The starting design is an antibody Fv set against a bacterial protein, the Transcription factor zinc-finger domain-containing protein.

Target: MAPQRYQCPVCGYPDLPEPPYTAESGASYDICPSCGFEFGYDDEARGVTFEEWRAKWVAGGMKWSSRGLSAPPGWDPAAQLRTLGVQ

Starting design: VH: QVQLVQSGAEVKKPGASVKVSCKASGYTFTSSAIHWVRQAPGQGLEWMGYIIPNINITKYAQNFQDRVTMTRDTSISTAYMELSRLRSDDTAVYYCARYYTVVDTEELGTYWGQGTTVTVSS VL: DIVMSQSPSSLSASVGDRVTITCKSSQSLLFPKHGINALAWYQQKPGKSPKLLIYWASSLQSGVPDRFSGSGSGTDFTLTISSLQPEDFATYYCQQLKKGFTFGQGTKLEIK

Numbering runs sequentially along each chain. Both antibody chains meet the target helix bearing E44, A45 and R46. Heavy-chain loops also reach target Y21 and F50, while light-chain CDR-L1 lies against target I31, E38 and Y41. Every structure and change in binding described here is computed, not measured.

## Design 1

Heavy-chain S31 rests on target F50 and hydrogen-bonds to its backbone, N54 grazes F50, and T110 makes no lasting contact. What does S31->D/N54->E/T110->I do?

It is predicted to bind worse than the start, which remains the incumbent, the best design so far. No reliable pose emerges, though an aspartate near target E51 could be repelled.

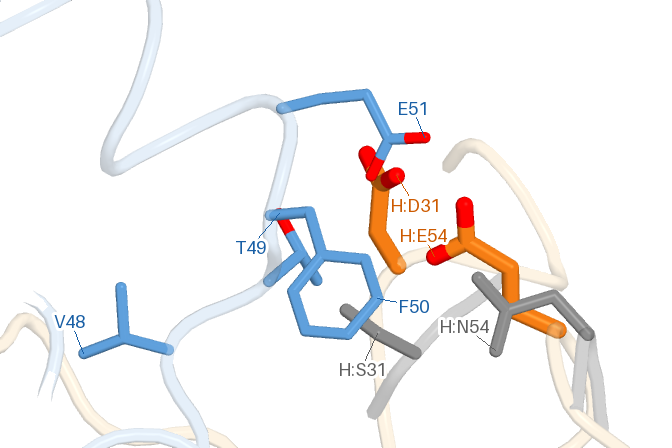
Heavy-chain S31->D/N54->E is overlaid on the earlier pose near target F50 and E51, with old side chains gray, new ones orange and target residues blue. Here and below, any dashes link polar atoms that lie close in one sampled model; the text goes by what most predictions agree on, which may be fewer bonds.

## Design 2

Heavy-chain I55 and L108 touch target Y21 and R46, respectively; light-chain K33 and F101 touch target I31 and E44. How does heavy-chain I55->L/L108->P with light-chain K33->R/F101->H fare?

This design is predicted to bind better and becomes the incumbent. Heavy-chain L55 spans target Y21 and F50, while P108 lets go of R46. Light-chain R33 adds a salt bridge to target E38, and H101 hydrogen-bonds to the E44 backbone. Better hydrophobic fit and polar pairing may both contribute.

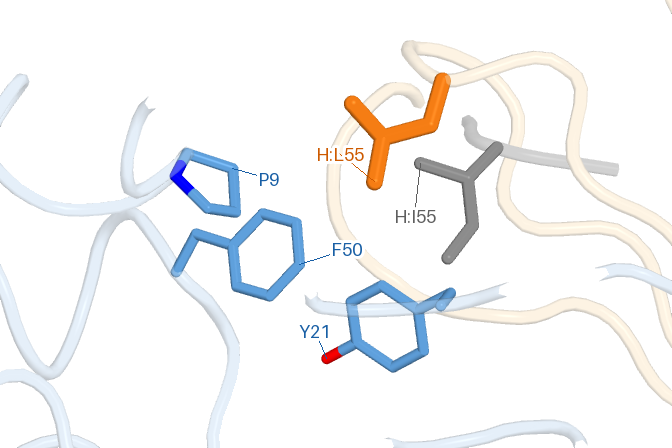
Heavy-chain I55->L is shown with target P9, Y21 and F50.

## Design 3

Heavy-chain Y50 touches target E44. In the light chain, F31 lies on target Y29, Y41 and A45, R33 on I31 and E38, and W56 on R46. What follows from heavy-chain Y50->A with light-chain F31->Y/R33->H/W56->D?

Predicted binding is far worse, with no dependable pose. Removing two aromatic rings and a salt-bridging arginine probably strips away too much support.

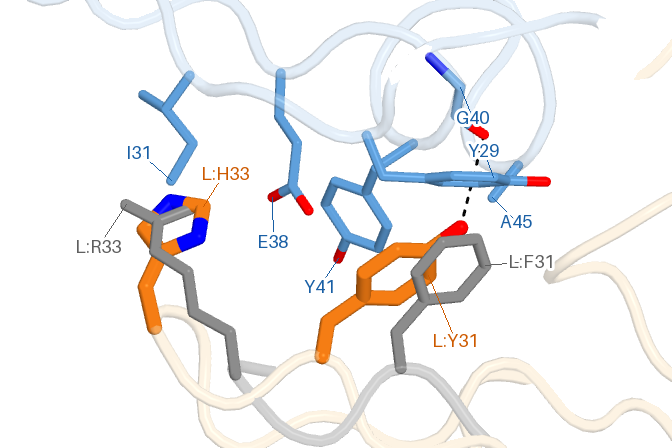
Light-chain F31->Y/R33->H appears beside target Y29, I31, E38 and Y41.

## Design 4

Heavy-chain V103, in CDR-H3, has no stable target contact. Does V103->L matter?

Yes: the design is predicted to bind better, and leucine is carried forward. It nestles against target V48, E52, W53 and K56. One extra carbon apparently lets it reach a nonpolar patch that includes the stems of the charged side chains.

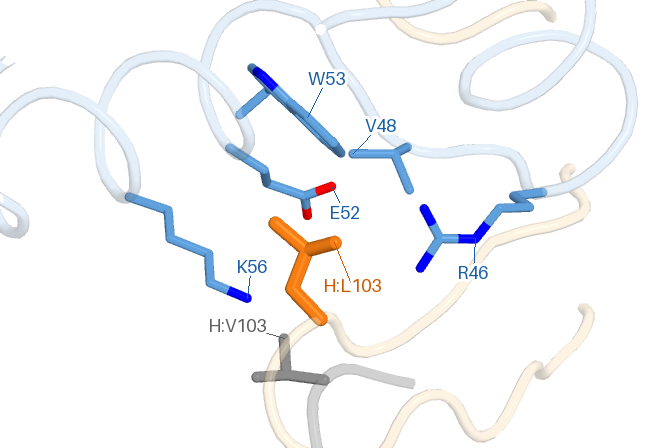
Heavy-chain V103->L is shown with target V48, E52, W53 and K56.

## Design 5

Heavy-chain N54 skims target F50 and E51, and L103 covers the W53 patch. Light-chain R33 holds target I31 and E38, and H101 the E44 backbone. What about heavy-chain N54->M/L103->T with light-chain R33->K/H101->F?

The combination is predicted to bind far worse and cannot be placed reliably. Threonine is probably too short and polar for the patch, and the light-chain reversions may forfeit polar bonds.

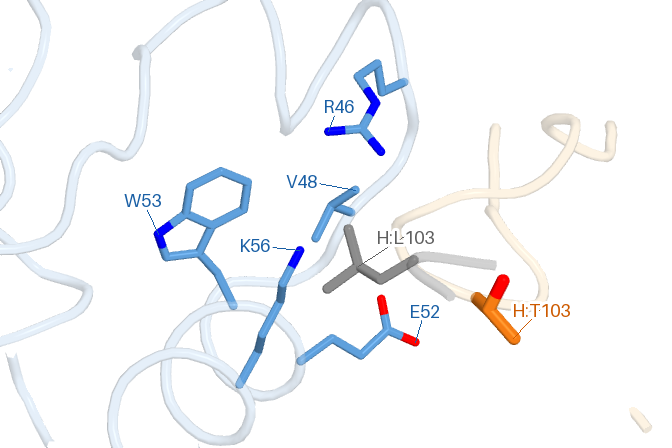
Heavy-chain L103->T appears with target V48, E52, W53 and K56.

## Design 6

Heavy-chain T101 touches target R46 and hydrogen-bonds to its backbone. Light-chain I36 brushes target Y41, and W56 covers A45 and R46. How does heavy-chain T101->S with light-chain I36->W/W56->T compare?

It is predicted to bind worse. Light-chain W36 reaches target Y41, A45 and R46, but T56 loses contact. Heavy-chain S101 bonds backbone to backbone with target G47 instead, and heavy-chain R98 loses a salt bridge to E52. The relocated tryptophan seemingly cannot repay these losses.

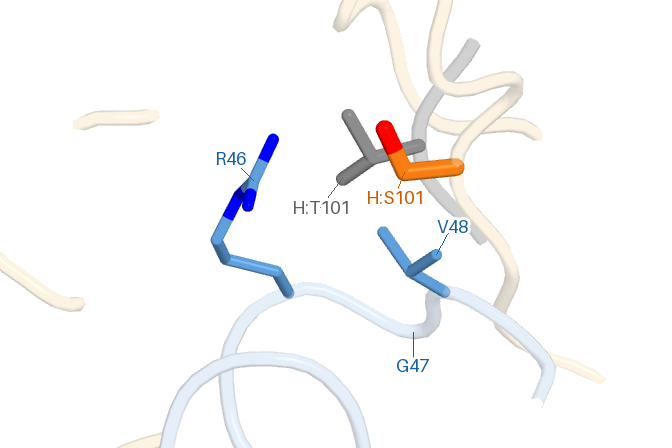
Heavy-chain T101->S is drawn beside target R46, G47 and V48.

## Design 7

Heavy-chain T58 and E107 lack lasting contacts, while L103 occupies the target's W53 patch. What does T58->A/L103->S/E107->K do?

Binding is predicted to be far worse, and no trustworthy pose results. Small, polar serine likely leaves the patch bare, although the charge reversal could also contribute.

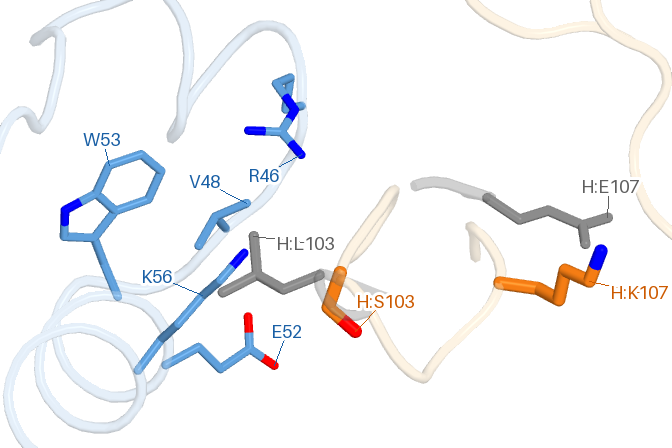
Heavy-chain L103->S/E107->K is shown with target R46, V48 and W53.

## Design 8

Heavy-chain T28 touches target E51, and heavy-chain Y99 touches R46; light-chain F31 meets target Y29, Y41 and A45. What comes of heavy-chain T28->S/Y99->F with light-chain F31->I?

This design is predicted to bind far worse, without a credible pose. Branched isoleucine may fit between the target tyrosines less well than a flat ring, but its effect is not isolated.

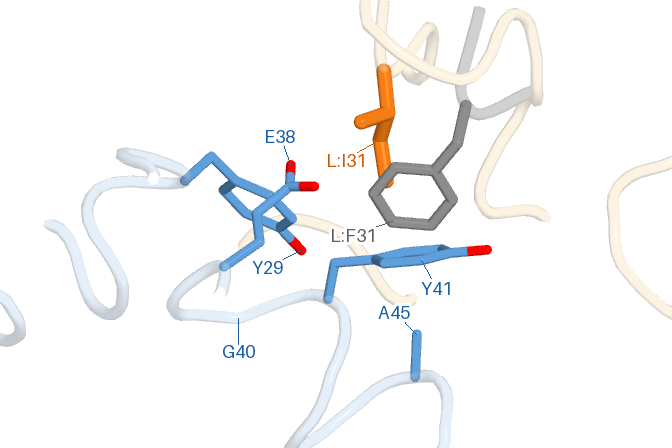
Light-chain F31->I appears among target Y29, Y41 and A45.

## Design 9

Heavy-chain S31 hydrogen-bonds to target F50 and E51, L55 spans Y21 and F50, and Y100 grazes R46 and G47. Light-chain F31 meets target Y29, Y41 and A45. How does heavy-chain S31->Y/L55->D/Y100->R with light-chain F31->W fare?

It is predicted to bind far worse. Heavy-chain R100 and D104 gain salt bridges to target E52 and K56, and light-chain W31 adds target G40. However, heavy-chain Y31 loses serine's hydrogen bonds, R98 loses its bridge to E52, and D55 leaves Y21. Those losses, plus a charge against nonpolar F50, probably outweigh the gains.

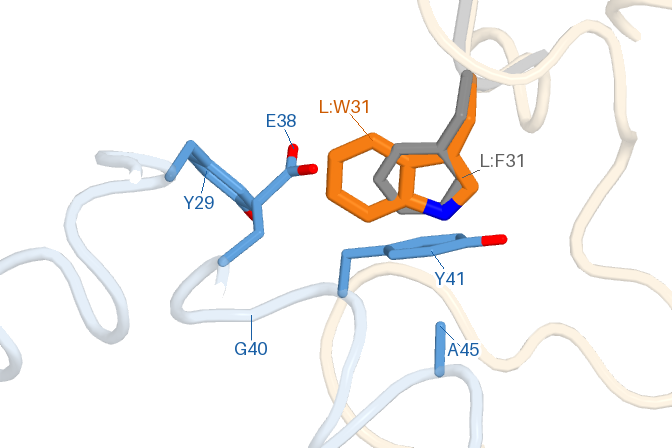
Light-chain F31->W is drawn with target Y29, G40, Y41 and A45.

## Design 10

In the heavy chain, S32 brushes target T49, Y50 hydrogen-bonds to E44, L55 spans Y21 and F50, and L103 covers the W53 patch. What happens with S32->N/Y50->N/L55->E/L103->E?

The design is predicted to bind far worse and has no reliable pose. Replacing both leucines with glutamate likely costs dearly, since carboxylates prefer water to hydrophobic surfaces.

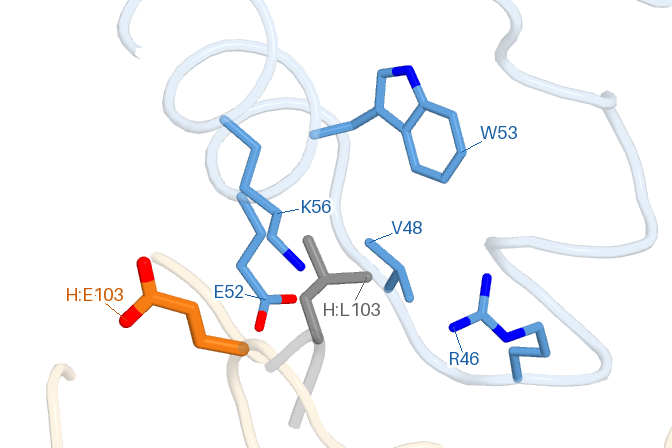
Heavy-chain L103->E appears with target V48, E52, W53 and K56.

## Design 11

Heavy-chain A33 has no stable contact, N54 skims target F50 and E51, and Y100 skims R46 and G47. Light-chain K99 grazes target Y29 and E44. What does heavy-chain A33->M/N54->E/Y100->F with light-chain K99->E do?

Predicted to bind better, it becomes the incumbent. Heavy-chain M33 lies against target D43 and E44, and E54 forms a salt bridge with target R54; the other mutated residues stay marginal. Filled space and charge pairing plausibly outweigh losses elsewhere, including the heavy-chain R98 bridge. N54->E also appeared in design 1, so the accompanying sequence matters.

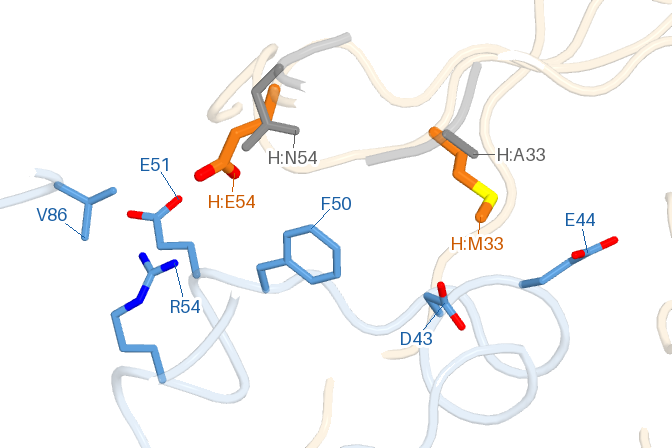
Heavy-chain A33->M/N54->E is shown with target D43, E44 and R54.

## Design 12

Heavy-chain M33 touches target D43 and E44. Light-chain H34 hydrogen-bonds to target E38 and rests on Y41, I36 brushes Y41, and L97 brushes E44 and A45. What about heavy-chain M33->N with light-chain H34->V/I36->Y/L97->K?

Predicted binding is worse. Heavy-chain N33 loses contact, light-chain V34 keeps only target Y41, and light-chain Y36 and K97 remain peripheral. The missing methionine packing and histidine hydrogen bond are likely causes.

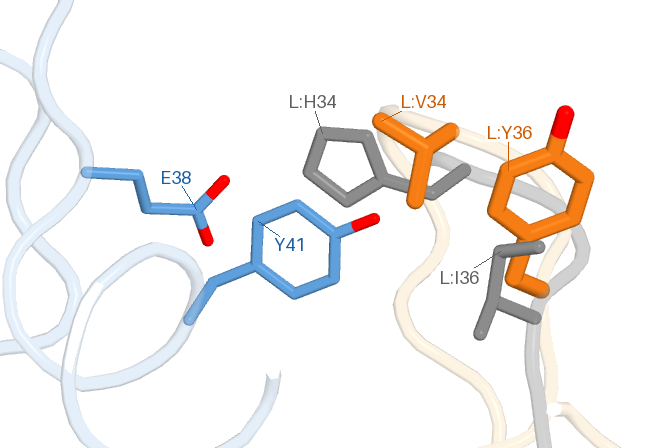
Light-chain H34->V/I36->Y appears beside target E38 and Y41.

## Design 13

Heavy-chain S31 hydrogen-bonds to target E51, L55 covers P9, Y21 and F50, and V102 grazes E52. Light-chain L97 skims target E44 and A45. How does heavy-chain S31->N/L55->Y/V102->N with light-chain L97->N compare?

It is predicted to bind about as well, and the incumbent stays. Heavy-chain N31 adds target T49, and light-chain N97 bonds to the A45 backbone. Heavy-chain Y55 loses target Y21, N102 has no stable partner, and heavy-chain Y50, T101 and L103 lose hydrogen bonds. Gains and losses appear to cancel.

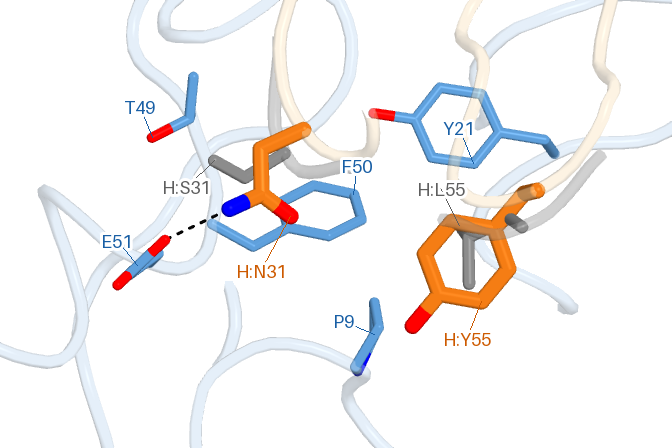
Heavy-chain S31->N/L55->Y is drawn with target P9, Y21, T49, F50 and E51.

## Design 14

Heavy-chain I57 touches target Y21. Light-chain L30 has no lasting contact, and L97 skims target E44 and A45. What follows from heavy-chain I57->Y with light-chain L30->Y/L97->R?

This design is predicted to bind better and takes over as incumbent. Heavy-chain Y57 covers target Y21 and T22 and hydrogen-bonds to the T22 backbone. Neither mutated light-chain residue gains contacts, so this tyrosine's ring and hydroxyl are a plausible, though unisolated, explanation.

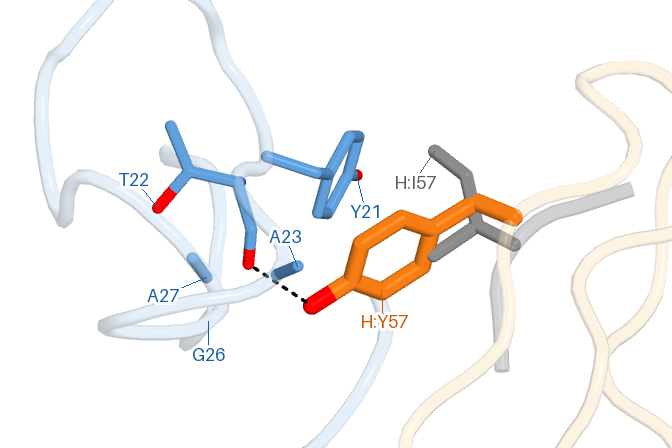
Heavy-chain I57->Y is shown beside target Y21 and T22.

## Design 15

Heavy-chain M33 lies against target D43 and E44. What does M33->D do alone?

It is predicted to bind far worse, with no dependable pose. Aspartate probably both sacrifices methionine's reach and repels the two acidic neighbors.

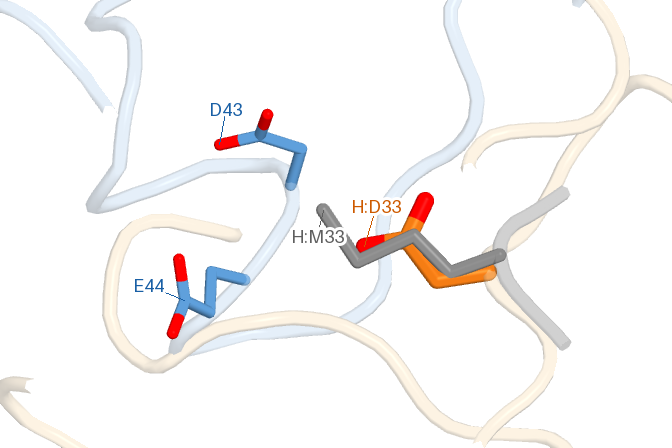
Heavy-chain M33->D is overlaid on the earlier pose beside target D43 and E44.

## Design 16

Heavy-chain F100 grazes target R46 and G47. How does F100->N fare?

Predicted binding is essentially unchanged, so the incumbent stays. N100 brushes only G47; heavy-chain Y99 gains contact with R46 and G47, while T101 loses a backbone bond to R46. The phenyl ring seems dispensable here.

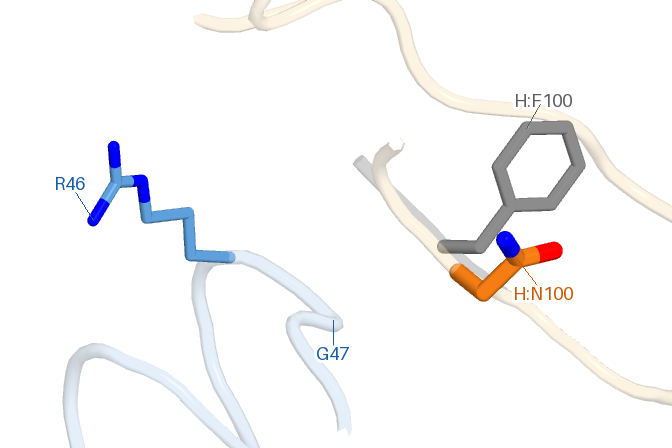
Heavy-chain F100->N appears with target R46 and G47.

## What the target wants

Design 14 is the best overall and is predicted to bind far better than the start. It accumulates the mutations of designs 2, 4, 11 and 14.

Final design: VH: QVQLVQSGAEVKKPGASVKVSCKASGYTFTSSMIHWVRQAPGQGLEWMGYIIPELNYTKYAQNFQDRVTMTRDTSISTAYMELSRLRSDDTAVYYCARYFTVLDTEEPGTYWGQGTTVTVSS VL: DIVMSQSPSSLSASVGDRVTITCKSSQSLYFPRHGINALAWYQQKPGKSPKLLIYWASSLQSGVPDRFSGSGSGTDFTLTISSLQPEDFATYYCQQRKEGHTFGQGTKLEIK

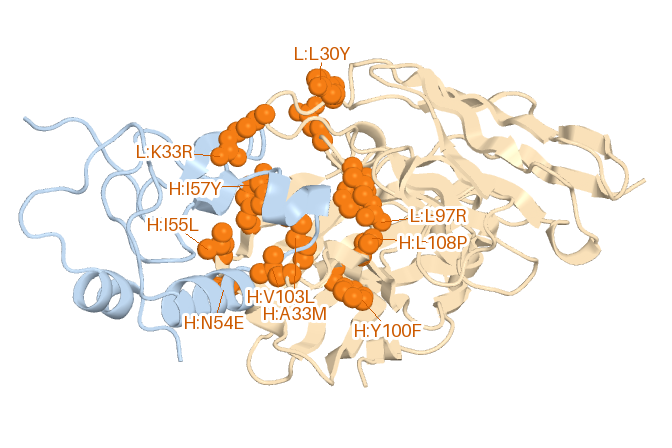
The final complex shows the target in pale blue and the binder in pale orange, with side chains that differ from the start as orange spheres.

The predictions favor nonpolar side chains with sufficient reach: heavy-chain L103 on the target's W53 patch and heavy-chain M33 against target D43 and E44, each supported by a single mutation.

Evidence for the rest comes from combined mutations. In the heavy chain, it favors leucine at 55 and tyrosine at 57 around target Y21, glutamate at 54 opposite target R54, and hydrogen bonds from Y50 to target E44 and from T101 to the R46 backbone. In the light chain, it favors aromatic F31 and W56 against the target helix, R33 and H34 pairing with target E38, and H101 bonding to the E44 backbone.

The predictions disfavor short or polar residues at heavy-chain 103, acids at heavy-chain 33 or 55, and trading established aromatic packing or hydrogen bonds for contacts elsewhere.